# Mutating a minibinder against a bacterial aspartyl protease

The target is a bacterial aspartyl protease: MKKKELKIIGWREELSLPDLGGTDIKVKVDSGAKTSSLHAFDLESYSRLGVHFVKFNIHTVKKKREVSIPCKAKVLEYRNIKSSNGQVERRPVIETRVKLLDEVWIIELTLSNRDEMGFKMLLGREAIKNRFLINPGKSFYCNKKGVKK

The starting binder is: LEIGSRQYIFKDIDEEEEEEIAEEYGLVVIEDEEAVQRIKNYAIEEGALNFDISDADSSGFEYIDEETGELRYALYVRKDGRYELVLFE

This is the structural model for those sequences.
């Protein structure tokens, strides 16, 4: 019998995006959203050999300076997403690896042209189910593996 | 020889800021013009910058990644009021 204990994460965390420049990014954990989202800039769609791709930038901070990280990804589909303000937006959906704690896994990620309440990334229900328990009273609970000593 | 596929772009970096960042990251100027051109060609091929840098004034650098100890490269480009520094990992 496989024993799988669900690890605890806070309502916001910092995770890594190995396939998107290895970027560390602050994420809001949002079980009310089915699909994860990422605020992306300068989106440019293109096709190569019948496969759809998107180029985009993500913005983060490195040593107290804002940096832009150019990314490319295969587009799985374009999906109509209704935002919290009621507007319907057509967003590309990609797959990407995420790293949080000692877990690395693939999520579906919509690319949005705006952030959500100061967060560039939301980690949705599909990304966290059967993997984590959310402690809504904690922030950055997973800050550093092994720091509990 | 091995230029990393990950890129961090600092935009609107004047020469004073470039010198500050160079000191923070330990960037060492590459004097070999052919080596600088290889870094520049790689940046063009990867689409690292969203403007044409083929004729841009550029400076190339090498540095040691503090986390991995690996040799890395950087490129500072100046063209038409755009001043951008790219770190490759």
């Amino acid at each position: 019998m496989k024993k799988k204990e669900l690890k605890i994460i806070g309502w916001r965390e910092e995770l890594s995006l190995p396939d998107l420049g290895g970027t560390d990014i602050k994420v809001k954990v949002d079980s009310g959203a089915k699909t994860s989202s990422l605020h992306a800039f300068d989106l440019e769609s293109y096709s190569r050999l019948g496969v759809h791709f998107v180029k985009f930038n993500i913005h983060t901070v490195k040593k107290k300076r804002e940096v832009s990280i150019p990314c490319k990804a295969k587009v799985l589909e374009y999906r109509n997403i209704k935002s919290s303000n009621g507007q319907v937006e057509r967003r590309p959906v990609i797959e990407t690896r995420v790293k949080l704690l000692d877990e690395v896994w693939i999520i579906e990620l919509t690319l949005s042209n705006r952030d959500e309440m100061g967060f560039k990334m939301l980690l949705g229900r599909e990304a966290i189910k059967n993997r984590f328990l959310i402690n809504p009273g904690k922030s950055f609970y997973c800050n550093k593996k092994g720091v509990k000593k | 020889l091995e230029i990393g596929s990950r890129q961090y772009i600092f935009k609107d970096i004047d020469e004073e800021e470039e010198e500050e960042i160079a000191e923070e990251y330990g960037l060492v100027v590459i004097e070999d013009e052919e080596a600088v051109q290889r870094i520049k060609n790689y940046a063009i091929e990867e689409g690292a910058l969203n403007f044409d840098i083929s004729d841009a004034d550029s400076s190339g650098f090498e540095y040691i990644d503090e986390e991995t100890g690996e040799l890395r490269y950087a490129l500072y480009v100046r063209k038409d009021g755009r001043y951008e520094l790219v770190l490759f990992e």

All structures and changes in binding described here are computer predictions, not laboratory measurements.

## R6Y, E24M and E66A

What happens when the starting binder receives R6Y, E24M and E66A? The variant ranks lower, so the original remains the working design.

Binder R6, in a loop, had hydrogen-bonded to the backbone of target P18 and rested against G21. Binder E24, in helix 1, and E66, in another loop, had formed salt bridges with target R65 and K63, respectively. Methionine and alanine cannot pair with those positive charges, which may help explain why the variant has no reliable predicted placement.

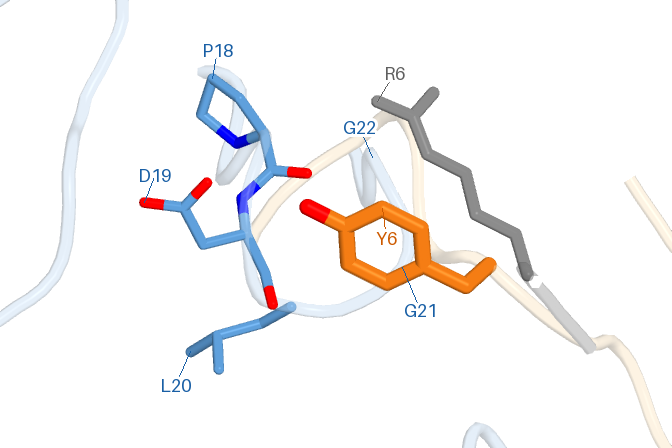
R6Y overlaid on the starting pose near target P18 and G21, with the old side chain gray, the new one orange and target residues blue. These views use one predicted model apiece and draw its polar contacts as dashes; the text follows the consensus of the predictions, so the two can differ.

## F10Y, E24D and Y83R

How does the binder respond to F10Y, E24D and Y83R? It ranks higher, and this variant becomes the working design.

In strand 1, binder Y10 lies against target R65 and V67 as phenylalanine did, and adds a hydrogen bond to the backbone of K62. Binder D24, though shorter than glutamate, keeps the salt bridge to R65 and the backbone hydrogen bond to K63. Position 83, in strand 4, has no consistent target contact before or after. The tyrosine hydroxyl is a plausible source of the gain, but the mutations are not tested separately.

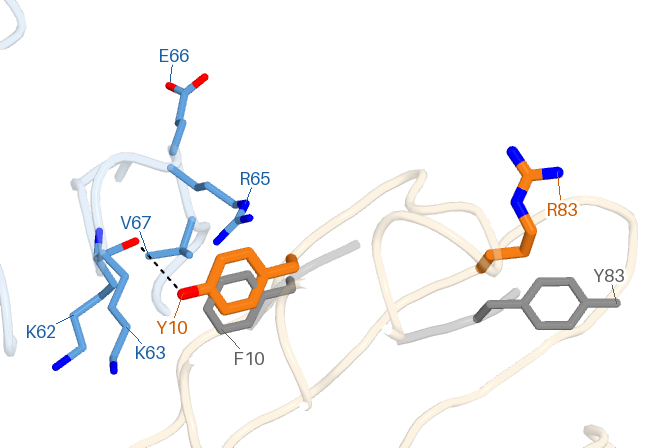
F10Y and Y83R, shown with target K62, R65 and V67.

## Y8W, I9D and K11T

What comes of Y8W, I9D and K11T, all in strand 1? The variant ranks far lower and is set aside.

Binder Y8 had nestled against target K62, V67 and I69. Binder I9 had made a backbone-to-backbone hydrogen bond with S68 and touched P70, while K11 only grazed F41 and S68. The predicted pose is now uncertain. Tryptophan may be too bulky here, or aspartate, a poor strand former, may disturb the pairing.

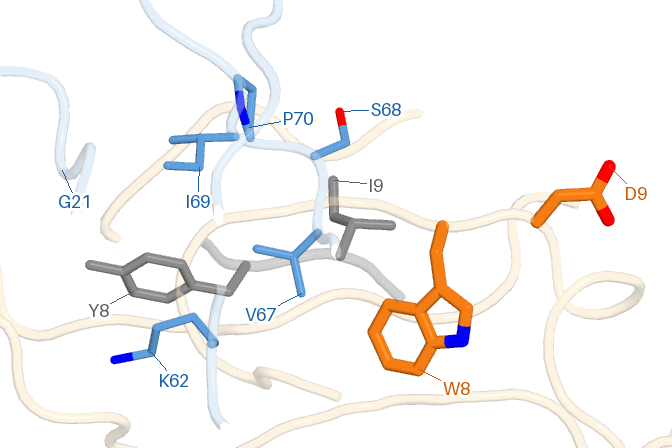
Y8W and I9D overlaid on the working design's pose near target V67, S68 and I69.

## Q7E, I9P and K11R

Where do Q7E, I9P and K11R leave the same strand? The design ranks far lower, and none is kept.

Binder Q7 had leaned on target P70, and K11 had little contact to lose. Proline at 9 is the natural suspect for the now unresolved pose: it lacks an amide hydrogen and distorts strands, just where the binder pairs with target S68. Its companions could also contribute.

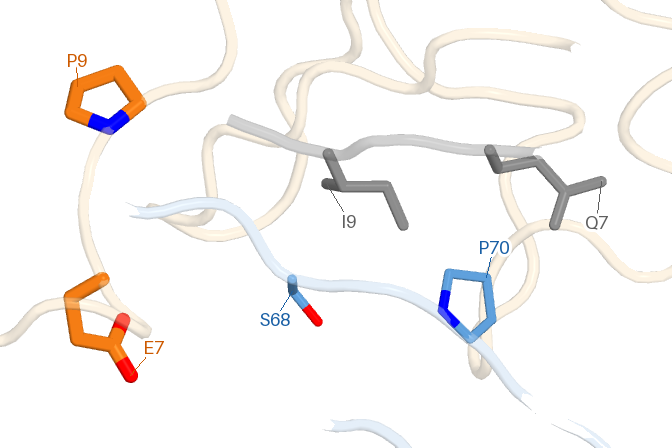
Q7E and I9P overlaid on the working design's pose beside target S68 and P70.

## D24N and E46L

What about D24N together with E46L? This pair ranks far lower, leaving the working design unchanged.

Asparagine resembles binder D24 in shape but lacks the charge for its salt bridge to target R65. Binder E46, in helix 2, had no regular contact with the target. The lost charge could explain why the complex can no longer be modelled with confidence, though an indirect effect of leucine is possible.

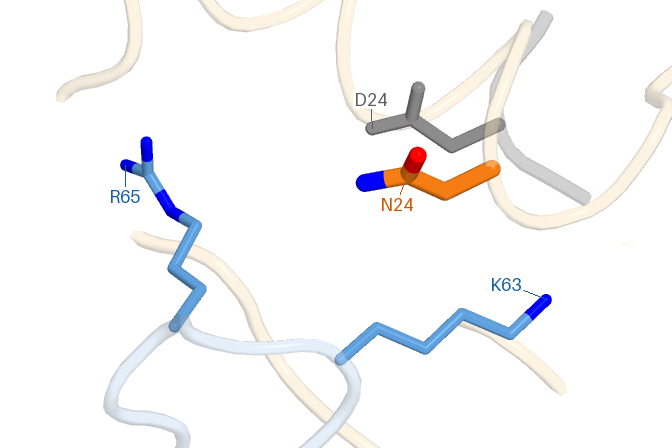
D24N beside target K63 and R65.

## I9Q

What does I9Q do alone? It ranks far lower and is dropped.

Glutamine can in principle make the same backbone hydrogen bond to target S68, yet no dependable pose emerges. The side chain therefore seems to matter. Isoleucine is hydrophobic and favors an extended strand, so it probably both covers target P70 and holds the binder's backbone ready for pairing.

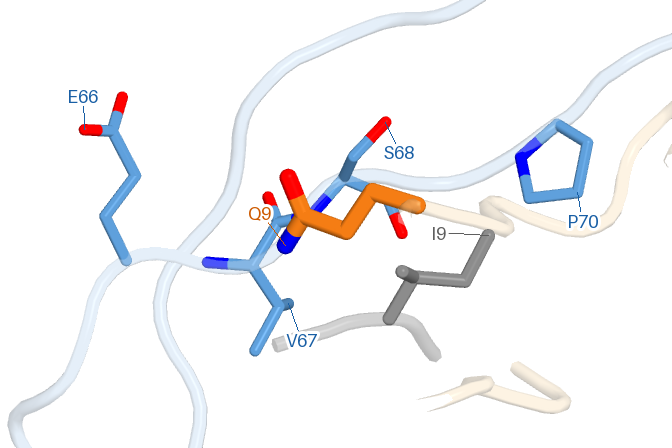
I9Q overlaid on the working design's pose near target S68 and P70.

## Y8Q

And Y8Q, one position earlier? This variant ranks far lower and is not kept.

Binder Y8 had offered a broad ring to target V67, I69 and K62, whose side chain is largely hydrocarbon. Glutamine is smaller, more flexible and polar. It likely covers that patch poorly, and the binder's placement becomes unreliable.

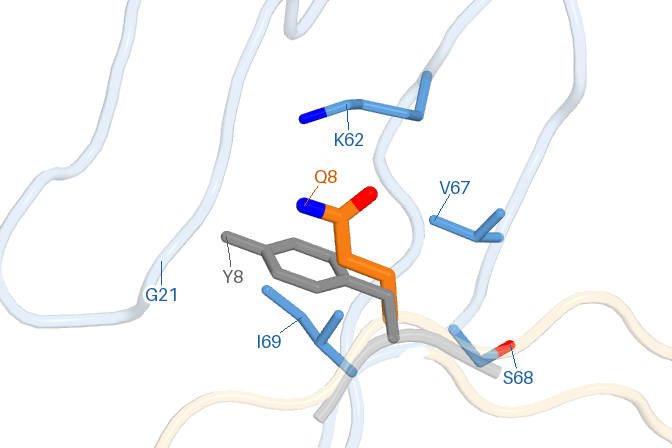
Y8Q near target K62, V67 and I69.

## I9L

How does I9L, a swap between isomers, fare? It ranks far lower, so isoleucine stays.

The contacts of binder I9 with target S68 and P70 give way to an uncertain pose. Since leucine is similarly hydrophobic, greasiness alone cannot be enough. Isoleucine branches at its first side-chain carbon, and that shape may suit the strand in a way that leucine, glutamine, aspartate and proline do not.

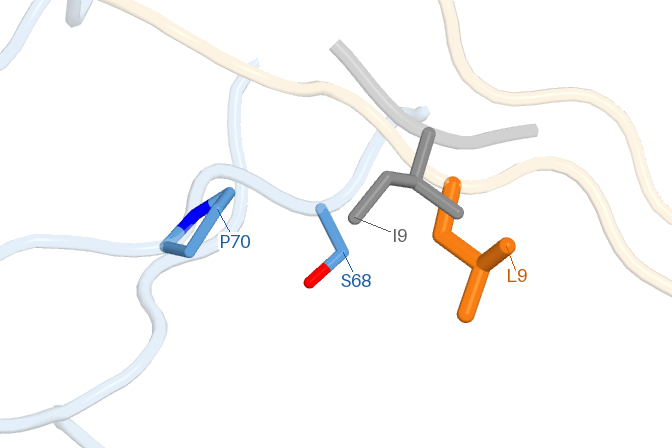
I9L overlaid on the working design's pose beside target S68 and P70.

## K11R, A48V and N50L

What follows from K11R, A48V and N50L? Together they rank far lower and are discarded.

Binder K11 had brushed target F41 and S68. In a binder loop, A48 had just reached target P70, and N50 had hydrogen-bonded to D42. Leucine cannot supply that bond, and valine or arginine might crowd its surroundings. With no trustworthy pose, these possibilities cannot be separated.

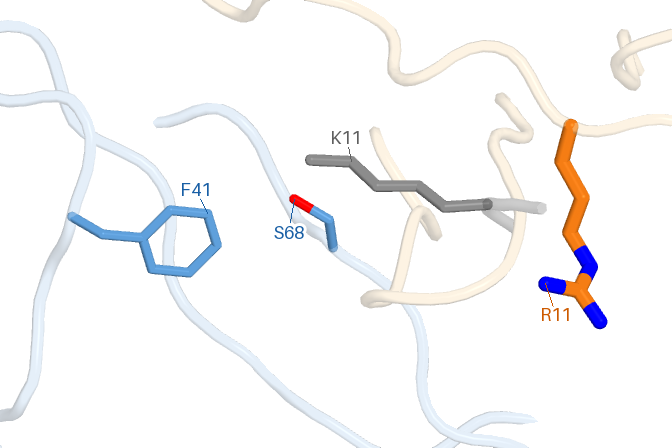
K11R overlaid on the working design's pose near target F41 and S68.

## Y10K

What is the effect of Y10K? The variant ranks far lower, and tyrosine is retained.

Binder Y10 had lain against target R65 and V67 and hydrogen-bonded to the backbone of K62. Lysine removes the ring and brings a positive charge toward target K62, K63 and R65. Poorer packing, repulsion or both could account for the failure to find a convincing pose.

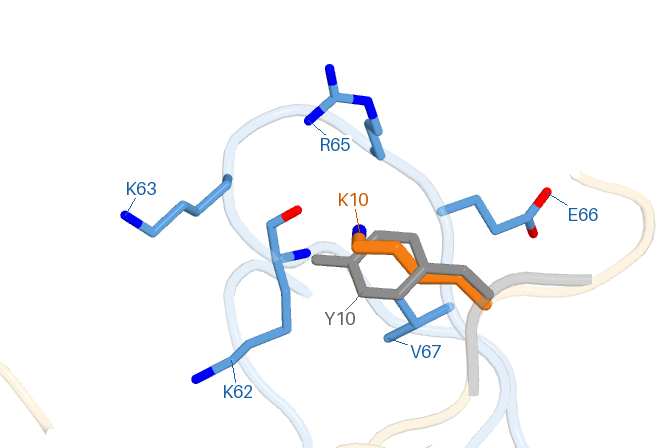
Y10K overlaid on the working design's pose near target K62, R65 and V67.

## R6L, Y8I and Y10W

How do R6L, Y8I and Y10W perform together? They rank far lower, and the working design stands.

Leucine removes the polar side chain of binder R6, which had reached the target loop at G21. Isoleucine takes away the ring at 8, while tryptophan enlarges the ring at 10 and lacks its hydroxyl. The pose becomes doubtful, suggesting that the surface around target V67 needs particular shapes as well as hydrophobic groups.

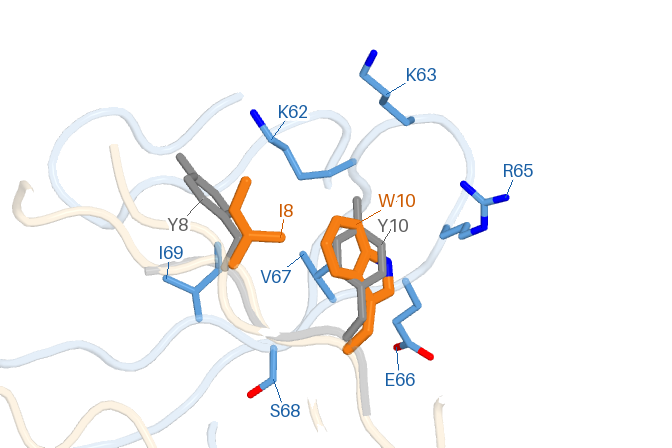
Y8I and Y10W overlaid on the working design's pose near target K62, R65, V67 and I69.

## D24Y and N50W

What if aromatic residues arrive through D24Y and N50W? The result ranks far lower and is not carried forward.

Binder D24 had paired with target R65, and binder N50 with target D42. Large rings replace both small polar groups, and the binder has no secure predicted position. Every variant that has neutralized position 24 ranks lower, consistent with a useful charge there, but each also carries other mutations.

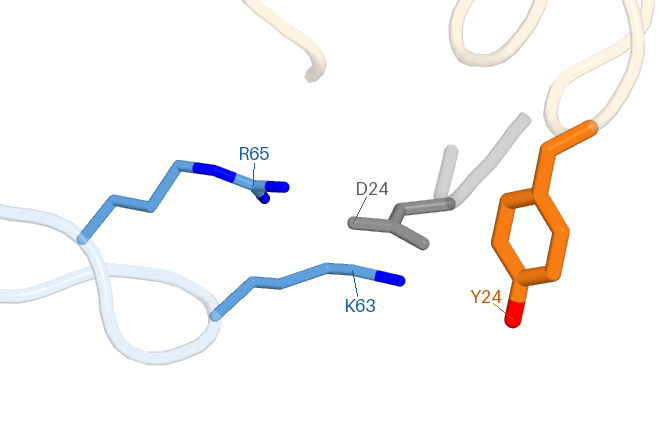
D24Y overlaid on the working design's pose beside target K63 and R65.

## Y10L, E66A and E89Y

Where does the combination of Y10L, E66A and E89Y land? It ranks far lower and is set aside.

Binder loop residues E66 and E89 had formed salt bridges with target K63 and K62, respectively. Both charges disappear, along with the ring and hydroxyl of binder Y10. Any of these losses might underlie the unreliable pose.

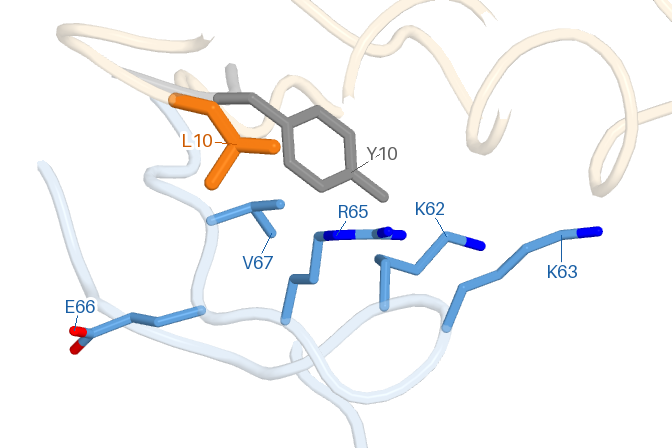
Y10L overlaid on the working design's pose near target K62, K63, R65 and V67.

## Y10L

What does Y10L do by itself? It too ranks far lower and is dropped.

Even with both glutamates present, the pose is unresolved, so the previous variant says little about their value. Leucine cannot make the hydrogen bond to target K62, but neither could the starting phenylalanine. The likelier loss is the flat ring against target R65 and V67.

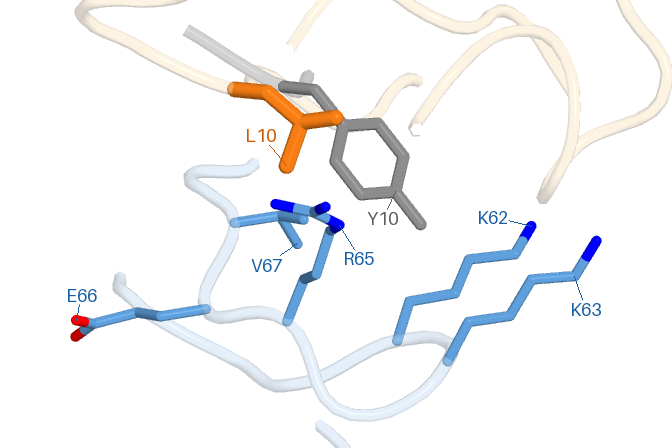
Y10L near target K62, R65 and V67.

## Y8H and Y10D

How about Y8H with Y10D? The pair ranks far lower, so both tyrosines remain.

Histidine offers a smaller, more polar ring to target V67 and I69. Aspartate might seem suited to target R65, but it gives up the broad surface of binder Y10. No clear placement results, which suggests that opposite charge cannot replace the combined packing of these rings.

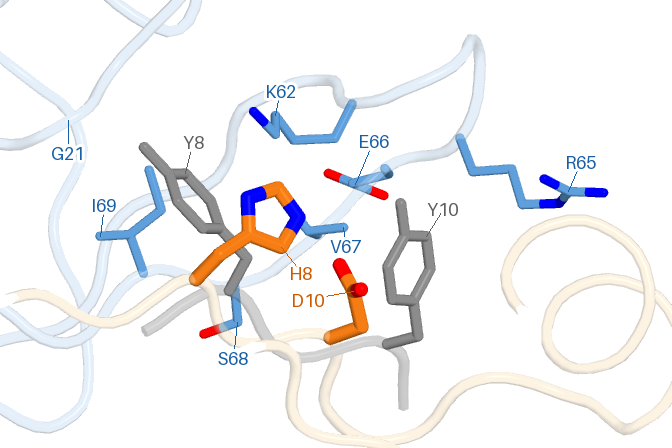
Y8H and Y10D overlaid on the working design's pose near target R65, V67 and I69.

## E84Y

What does E84Y, in strand 4, bring? The variant ranks higher and becomes the working design.

Neither glutamate nor tyrosine at binder position 84 touches the target consistently, so contacts do not explain the gain. Tyrosine generally favors strands and might steady the binder's own sheet, but that is conjecture.

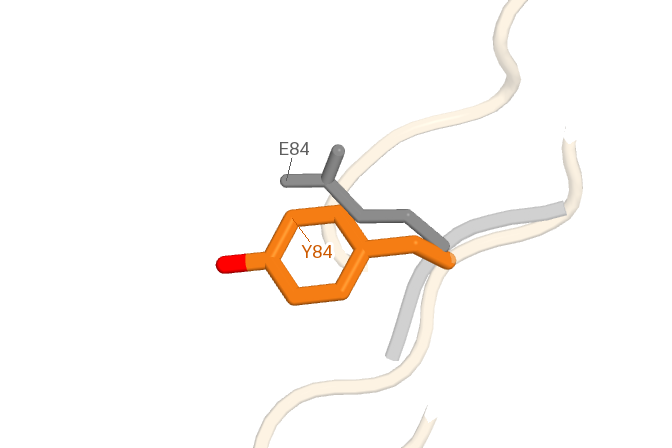
E84Y, with no target residue close enough to be drawn.

## R6Y, Y25W and N50H

How is the design affected by R6Y, Y25W and N50H? It ranks far lower, and the mutations are discarded.

Binder R6 had hydrogen-bonded to the backbone of target D19. Y6 bonds to that of P18 instead and touches L20 as well as G21. In helix 1, binder W25 reaches target K62 and K63, where tyrosine met only K63. However, binder H50 loses the hydrogen bond to target D42 and merely skims N57, and binder E89 loses its salt bridge to K62. The added packing apparently fails to make up for the lost polar pairings.

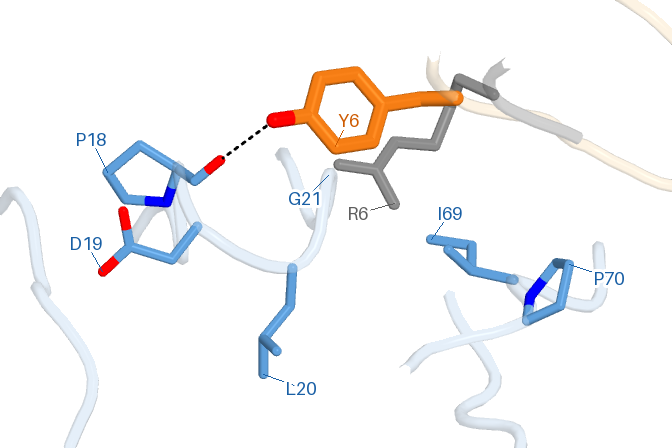
R6Y near target P18, D19, L20 and G21.

## E18F and V29R

What do E18F and V29R yield? This variant ranks higher and takes over as the working design.

Binder positions 18, in helix 1, and 29, in a loop, have no lasting target contact before or after. Elsewhere, binder Y25 gains contact with target K62. A small adjustment of the helix could be responsible, but the effect is indirect and cannot be assigned to either mutation.

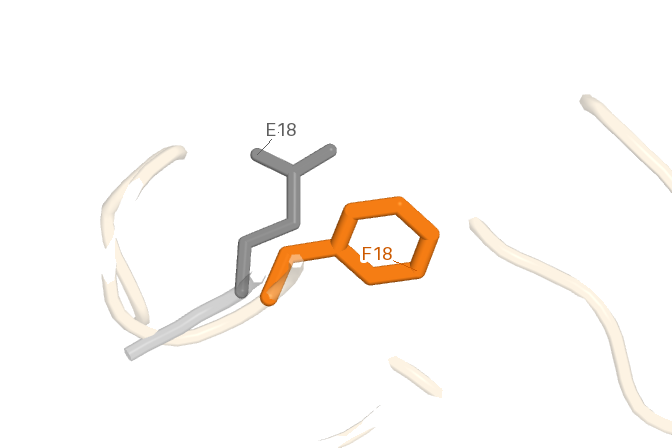
E18F, with no target residue near enough to appear.

## Q7M, I44E and E62D

What is the outcome of Q7M, I44E and E62D? The variant ranks lower and is not adopted.

Binder M7 rests on target P70 just as glutamine did. Binder positions 44, in helix 2, and 62, in strand 2, make no regular target contact in either form. Binder Y25, however, loses its contact with target K62, perhaps because changes within the fold shift helix 1.

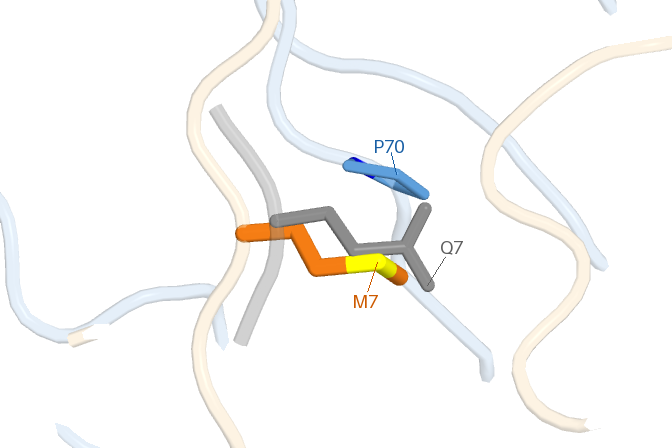
Q7M beside target P70.

## What this target wants from a binder

The best design carries F10Y, E18F, E24D, V29R, Y83R and E84Y. It ranks far higher than the start and has a confidently predicted interface.

Its sequence is: LEIGSRQYIYKDIDEEEFEEIAEDYGLVRIEDEEAVQRIKNYAIEEGALNFDISDADSSGFEYIDEETGELRYALYVRKDGRRYLVLFE

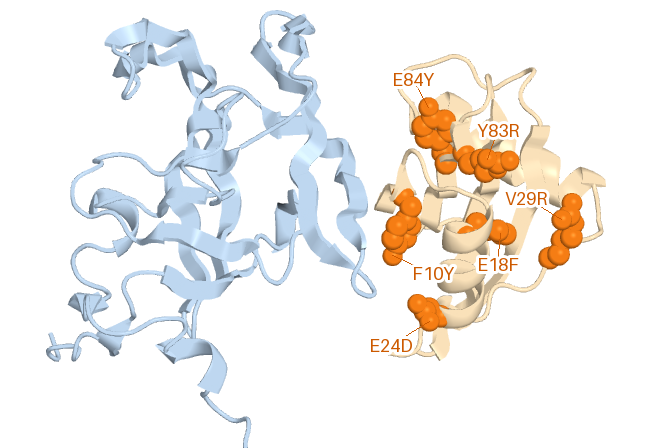
The final complex, with the target pale blue, the binder pale orange and side chains that differ from the start as orange spheres.

Above all, the predictions favor a binder strand paired with the target's strand at S68. Position 8 suits tyrosine, which covers target K62, V67 and I69 and hydrogen-bonds to the backbone of G21. Position 9 suits isoleucine, pairing with S68 and touching P70. Position 10 suits an aromatic ring against R65 and V67, with tyrosine adding a bond to the backbone of K62. Binder R6, Q7 and K11 flank this core, meeting target G21, P70 and S68, respectively.

Around the strand, the favored design answers the target's positive charges with acids: binder E20 with R65, E66 with K63 and E89 with K62. Binder I21 and Y25 add packing against the same basic cluster. The case for keeping binder D24 and N50 is weaker, since they change only in combinations and neither appears among the final contacts.

The predictions argue against glutamine at 8, glutamine or even leucine at 9, and lysine or leucine at 10, and more tentatively against trading polar pairings for bulk. They favor leaving positions 8 to 10 as they now stand and exploring residues away from the interface, where some mutations raise the ranking without touching the target.